# Tuning a minibinder against a TIGR04076 family repeat protein

The starting design is a 64-residue minibinder made of a short strand, a loop and two helices. Its target is a repeat protein of the TIGR04076 family.

Target sequence: MAADLVVEIVEVKGHCPVYKKGDSFEIKEGYKLDSEKEICMHSLASILPYYNALSRGVSPEELGLTKDNEEVAYLQCLDPCDYTGGGTVTMEIRK

Starting design: GNKLVFPFHLNSDDPDEYARGVRAQAEEFAEFYREQGGLSDAQIEQMKRTMEANLQLVLRKMRQ

Modelled complex:
């Protein structure tokens, strides 16, 4: 059975047109994304390779998404916003 | 609120059904990003490779 995941925006460098620090959304039951806000397609692209595994009990360390925390995965948005005038977004994903 | 639902067979505990679902999703998202832009072809292929590698980790846990 897949666990629920919470995605939280923990760092924005520069300006992001979609997110602010502290914004969050959920991926429920391993397949249902539930958000009060719009979801950036680039941040989704960063999440897609990992959320299934995280919800099924593969650890952030096994996935290479943390150095020393078995409970929290860290991902960056794929958009190189510093070169486009946008922001760089860092996300935490946890159960 | 906003909701997005991925294919329901990703919620399966059957390894073969789950694997088919993840692989189908990988192809659907690759096509989406090719049509919409925002990811290079190399980024799309890396996404698919990562999805496949992580799928093998899930399948290993399912078989235990």
């Amino acid at each position: 059975m897949a666990a629920d995941l919470v995605v939280e925006i923990v760092e924005v460098k520069g300006h992001c047109p979609v997110y602010k620090k502290g914004d969050s959304f959920e991926i429920k039951e391993g397949y249902k994304l539930d958000s009060e806000k719009e979801i950036c397609m680039h941040s989704l692209a960063s999440i897609l390779p990992y959320y299934n595994a995280l919800s099924r009990g593969v650890s952030p360390e096994e996935l290479g998404l943390t150095k020393d925390n078995e409970e929290v995965a860290y991902l960056q948005c794929l958009d190189p916003c510093d070169y486009t005038g946008g922001g760089t977004v860092t996300m935490e994903i946890r159960k | 609120g906003n909701k997005l639902v991925f294919p329901f067979h990703l919620n399966s505990d059957d390894p073969d059904e789950y694997a088919r679902g993840v692989r189908a999703q990988a192809e659907e998202f690759a096509e989406f990003y090719r049509e919409q832009g925002g990811l290079s072809d190399a980024q799309i292929e890396q996404m698919k490779r990562t999805m496949e590698a992580n799928l093998q980790l899930v399948l290993r846990k399912m078989r235990q």

All the structures and outcomes described here are computed predictions, and none comes from an experiment.

The binder's strand pairs with a target strand, with binder N2, L4 and F6 making backbone hydrogen bonds to target S35, L33 and Y31. Binder K3 forms a salt bridge with target D34, and binder D13, in the loop, forms another with target R56. The first helix lays aromatic side chains against target M41, A45 and L48, while the second covers target P49, Y50, A53 and V58.

Each round alters the best design so far, called the parent, and is judged against it.

## Round 1: N11→K

What does a positive charge do at this position in the binder's loop?

Result: The change is predicted to be harmless, with no real gain, so the starting design remains the parent. Lysine rests against target Y31 just as asparagine does, which suggests that this contact does not need the amide.

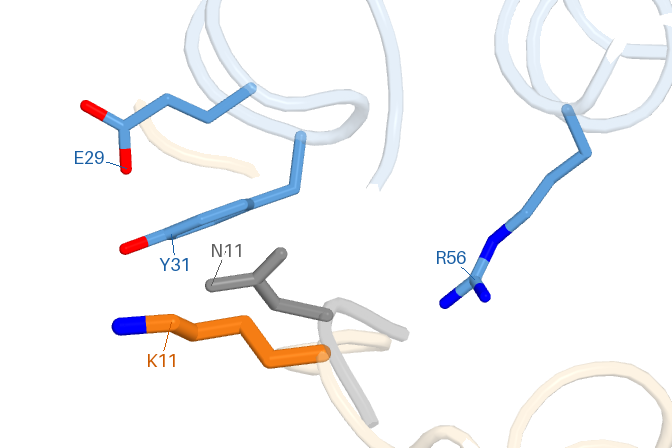
Binder N11→K beside target E29, Y31 and R56, with the old side chain in gray, the new one in orange and target residues in blue. Throughout, dashed lines are the polar contacts of just the one model drawn; the text follows the consensus of the predictions, so the two can differ.

## Round 2: Y33→I

What if a tyrosine in the first helix becomes isoleucine?

Result: The swap is predicted to be harmless, and the parent stays. Binder Y33 lies against target M41 and A45 and hydrogen-bonds to their backbones, whereas isoleucine keeps no lasting contact. Binder F29 picks up contacts with target M41, L44 and A45, which may offset the loss.

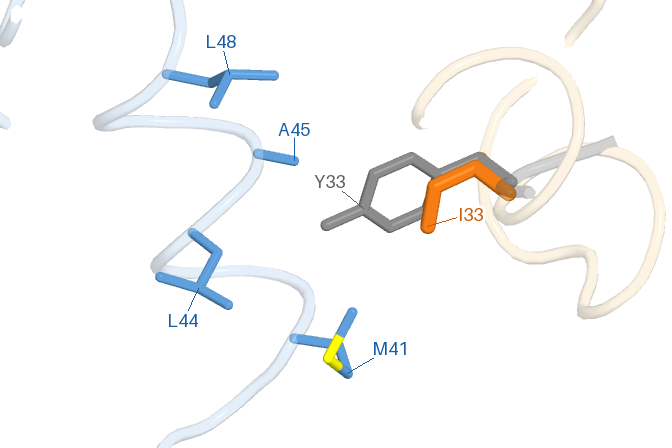
Binder Y33→I with target M41, L44, A45 and L48.

## Round 3: F29→H

How does the first helix take a smaller, more polar ring?

Result: Histidine is predicted to be harmless but no better, and is not kept. It touches target L48 as the phenylalanine does, and binder M47 now meets target L48 and P49. Either ring seems able to cover this spot.

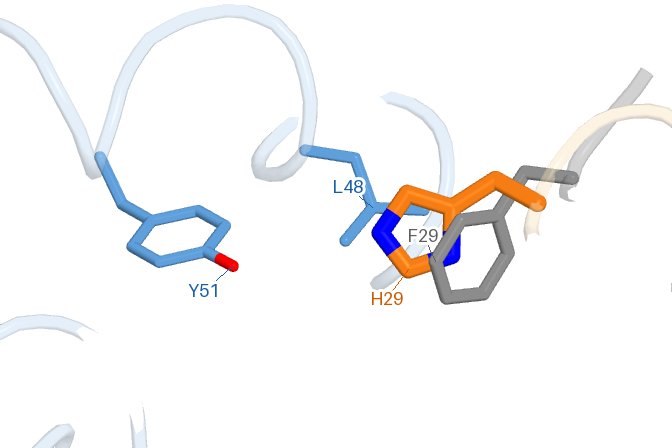
Binder F29→H near target L48 and Y51.

## Round 4: G1→N

Does it matter if the binder's first residue gains a side chain?

Result: The prediction is essentially unchanged, and so is the parent. Glycine only grazes target S35 and E36, while asparagine settles against E36. Chain ends are often mobile, which may be why the added contact counts for little.

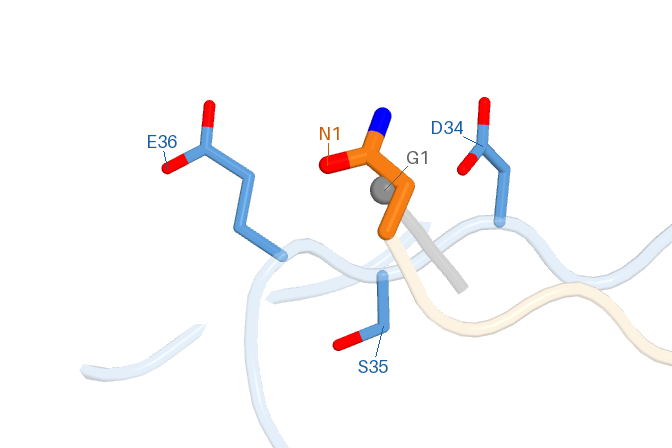
Binder G1→N alongside target D34, S35 and E36.

## Round 5: L10→V/K61→V

What happens with valines in both the loop and the second helix?

Result: Together they are predicted to be harmless, and neither is carried forward. Binder position 10 loses its backbone hydrogen bond to target R56. Position 61 goes from lying against target G57 and V58 to skimming R56 and V58. The lost contacts appear dispensable, though a new one between binder M47 and target P49 may compensate.

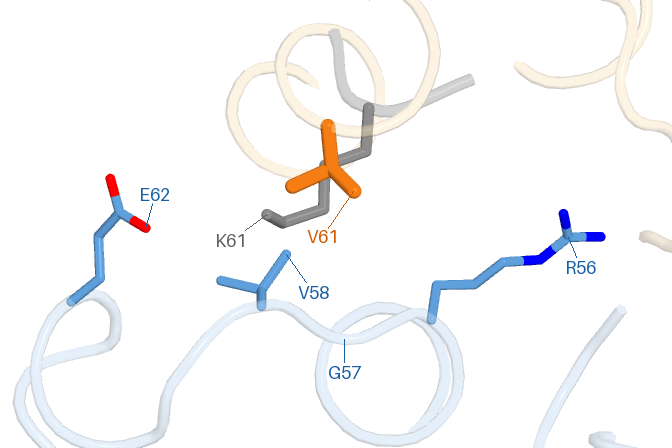
Binder K61→V with target R56, G57, V58 and E62.

## Round 6: L4→F/N11→W

What do large aromatic rings do in the strand and loop?

Result: This pair comes out level with the parent in the prediction and is set aside. Binder F4 retains the backbone hydrogen bond to target L33, and binder W11 sits against target Y31 as asparagine does. The extra bulk finds no new partners.

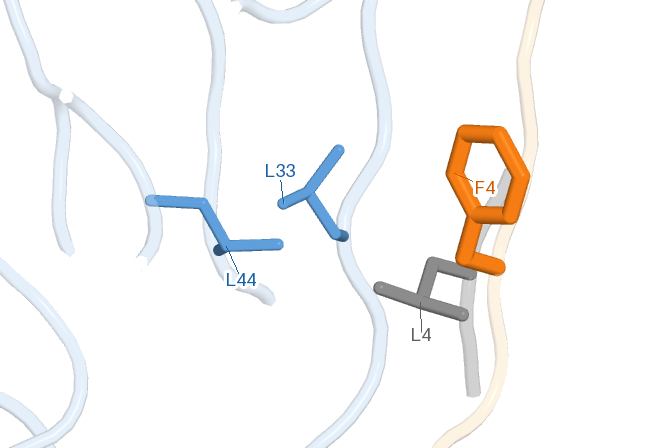
Binder L4→F next to target L33 and L44.

## Round 7: K3→Y

What if the strand's lysine gives way to an uncharged ring?

Result: Tyrosine is predicted to be harmless, leaving the parent in place. The salt bridge to target D34 becomes a simple packing contact, and binder N2 loses its hydrogen bond to the backbone of target K37. In this parent, at least, the charge pair seems replaceable.

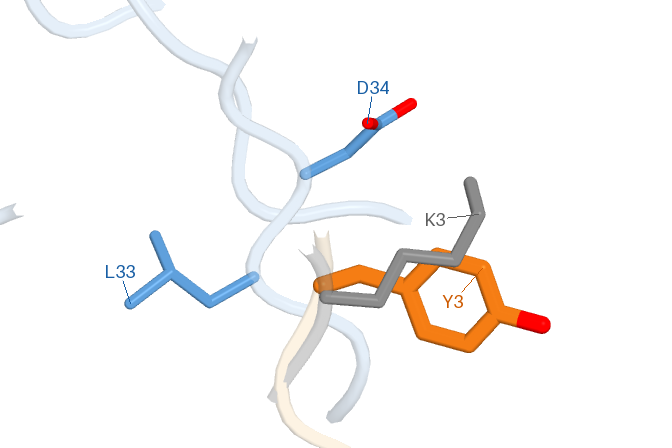
Binder K3→Y beside target L33 and D34.

## Round 8: L10→F

How does phenylalanine fare in place of the loop's leucine?

Result: It is predicted to be harmless, without enough benefit to be adopted. The backbone hydrogen bond to target R56 persists, and the ring adds a contact with target N52. Touching more of the target does not automatically improve a design.

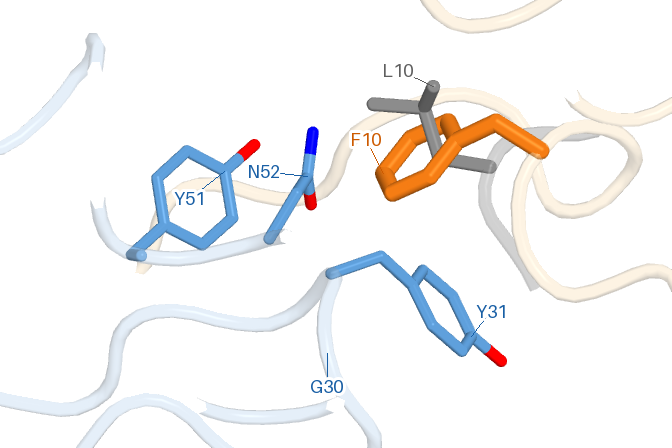
Binder L10→F among target G30, Y31, Y51 and N52.

## Round 9: L39→V

Does side-chain length matter in the loop between the helices?

Result: Shortening this residue is predicted to be harmless, and the parent stands. Leucine reaches target A45 and L78, while valine merely brushes target H42. Binder M47 gains a contact with target P49, so the loss may be either minor or balanced elsewhere.

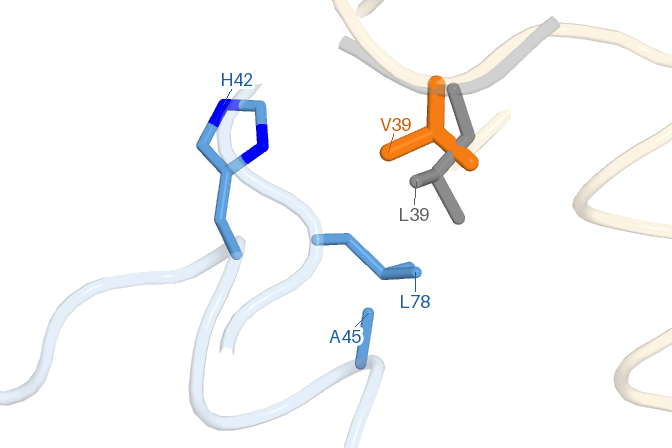
Binder L39→V with target H42, A45 and L78.

## Round 10: L4→E

What does a negative charge do in the binder's strand?

Result: Glutamate is predicted to be harmless, though it is not retained. The backbone hydrogen bond to target L33 gives way to a glancing touch. That looks like a cost, and the contacts do not explain why the design holds level.

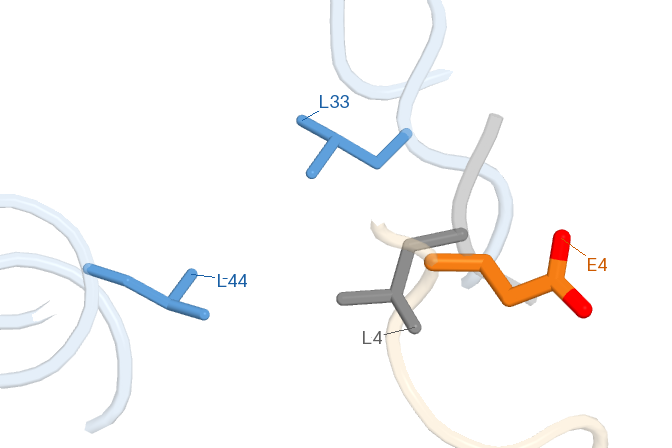
Binder L4→E near target L33 and L44.

## Round 11: N2→L/L4→I

What happens when the strand trades asparagine for leucine, and leucine for isoleucine?

Result: The pair is predicted to be very helpful, and this design becomes the parent. Both positions keep their backbone hydrogen bonds, to target S35 and L33. Binder L2 gives up asparagine's hydrogen bond to the backbone of target K37 and nestles against target E38 and I39, while binder I4 adds packing against target L33.

Further along, binder F6 meets target L33, binder F8 meets target Y31, and binder N11 hydrogen-bonds to the backbone of target A2. A plausible reading is that nonpolar packing reinforces the strand pairing, aided by isoleucine's natural preference for strands. Because the changes arrive together, neither can take the credit alone.

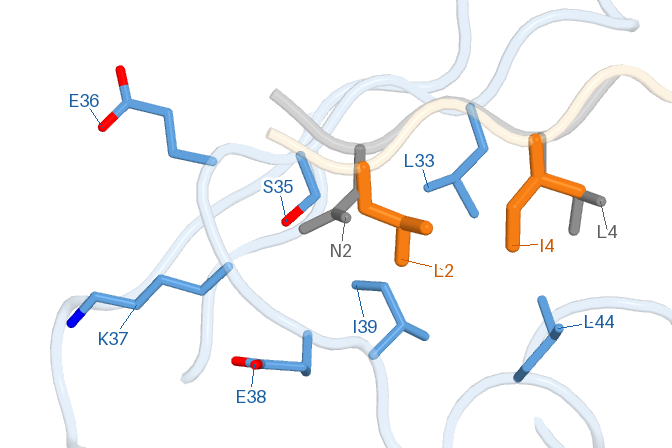
Binder N2→L/L4→I with target L33, S35, K37, E38 and I39.

## Round 12: F6→L/F32→V

What if two phenylalanines become smaller aliphatic residues?

Result: The combination is predicted to be harmful and is dropped. Binder L6, just past the strand, keeps its backbone hydrogen bond and packing with target Y31 but loses the ring's contacts with target L33 and Y51. In the first helix, V32 hardly reaches target M41, which F32 rests against. Binder N11 also lets go of target A2 and E29. Thinner hydrophobic packing is a likely cause, although the blame cannot be divided between the changes.

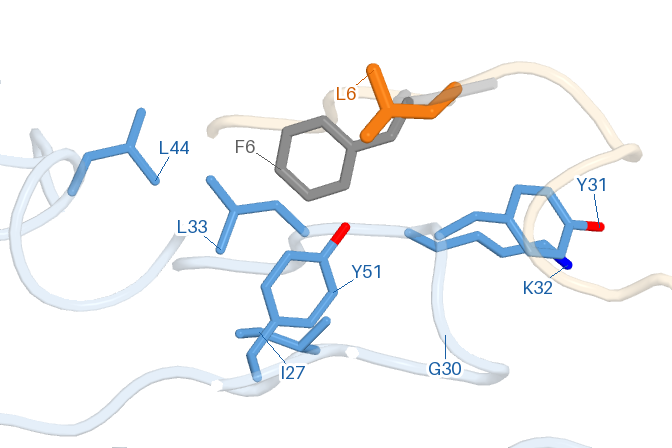
Binder F6→L amid target residues including Y31, L33, L44 and Y51.

## Round 13: K3→R

How does one positive side chain compare with another in the strand?

Result: Arginine is predicted to be very harmful, so lysine stays. Binder R3 still touches target D34, but the salt bridge is gone. The loop's contacts shift too: binder F8 and L10 leave target Y31 as binder H9 moves onto it, and binder N11 loses its hydrogen bond to target A2.

The missing salt bridge is probably not the whole story, since tyrosine also removes it in round 7 without penalty. The rearranged loop may matter, or this parent may depend more on lysine than the starting design does.

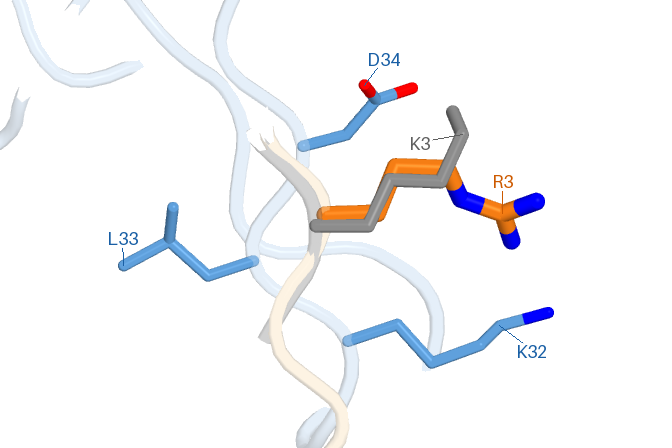
Binder K3→R beside target K32, L33 and D34.

## Round 14: K3→Q/F6→D

What comes of glutamine in the strand and aspartate just beyond it?

Result: These changes are predicted to be very harmful, and the parent is kept. Binder Q3 has no stable contact to replace the salt bridge with target D34. Binder D6 still touches target Y31 but loses the backbone hydrogen bond there, along with the packing against target L33 and Y51.

Binder L2 and I4 also lose their backbone hydrogen bonds, so the strand pairing comes apart. Placing a charge in a hydrophobic site could well be responsible, but the aspartate is not tested alone.

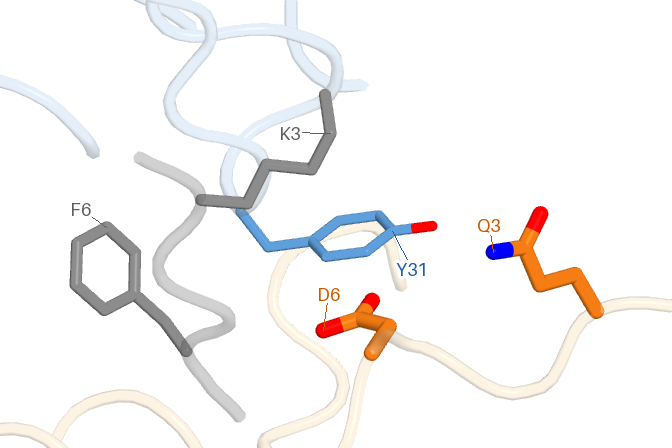
Binder K3→Q/F6→D near target Y31, with the old binder laid onto the new pose.

## Round 15: H9→L

What if the loop's histidine becomes leucine?

Result: Leucine is predicted to be helpful and joins the parent. Neither residue makes a lasting contact with the target, so the contacts offer no explanation. One possibility is that leucine favors a loop shape that suits the interface.

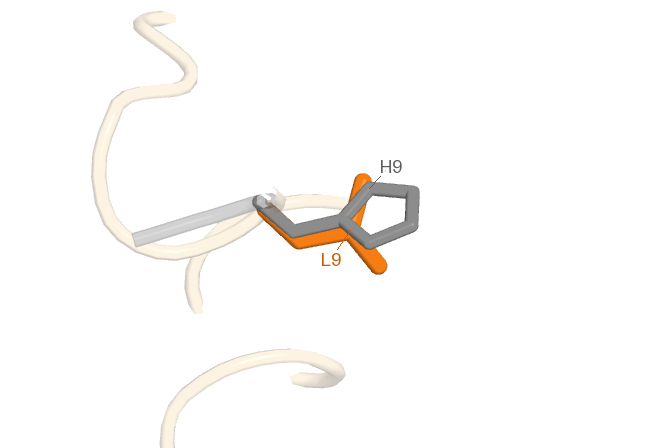
Binder H9→L, with no target residue close enough to be drawn.

## Round 16: Y18→F

What does removing a hydroxyl group do in the first helix?

Result: This change is predicted to be helpful and is carried forward. Binder Y18 leans on target R56, and phenylalanine keeps that contact while adding target N52. Without the hydroxyl, the ring may fit more closely against the target's helix.

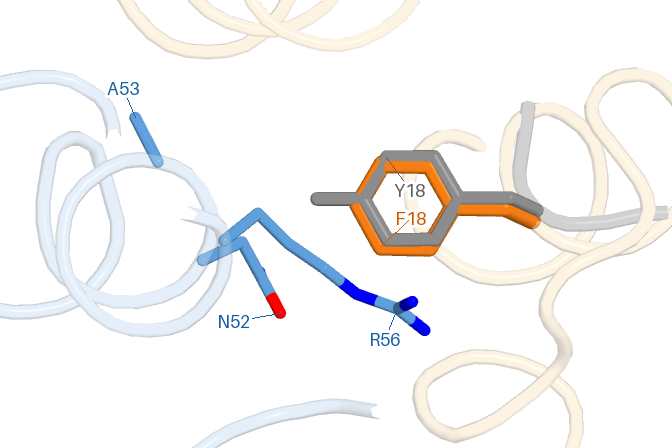
Binder Y18→F with target N52, A53 and R56.

## The final design

The best design carries N2→L/L4→I/H9→L/Y18→F. It is predicted to be far better than the start, and its interface is modelled with confidence.

Final sequence: GLKIVFPFLLNSDDPDEFARGVRAQAEEFAEFYREQGGLSDAQIEQMKRTMEANLQLVLRKMRQ

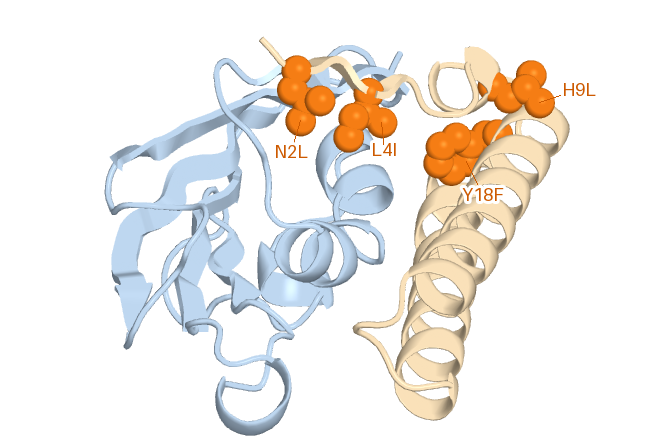
The whole final complex, with the target in pale blue, the binder in pale orange and the side chains that differ from the start as orange spheres.

## What this target wants from a binder

The predictions favor a binder strand that pairs with the backbone of target Y31, L33 and S35 and backs those bonds with nonpolar side chains. Binder L2 and I4 do this together, covering target I39 and L33. Lysine is the best-supported choice at binder position 3, opposite target D34, and phenylalanine at position 6 spans target Y31, L33 and Y51.

Beyond the strand, the predictions prefer leucine at binder position 9, despite its lack of a steady contact, and phenylalanine at position 18, against target N52 and R56. The binder's helices cover the largely hydrophobic surface around target M41, L48 and P49. Binder positions 1, 10, 11, 29, 33, 39 and 61 tolerate the substitutions tried in the starting design, without benefiting from them.

The changes to avoid are arginine at binder position 3, shrinking F6 and F32 together, and combining glutamine at position 3 with aspartate at position 6. Each is predicted to set back a design that already has L2 and I4, and each disturbs contacts around target Y31.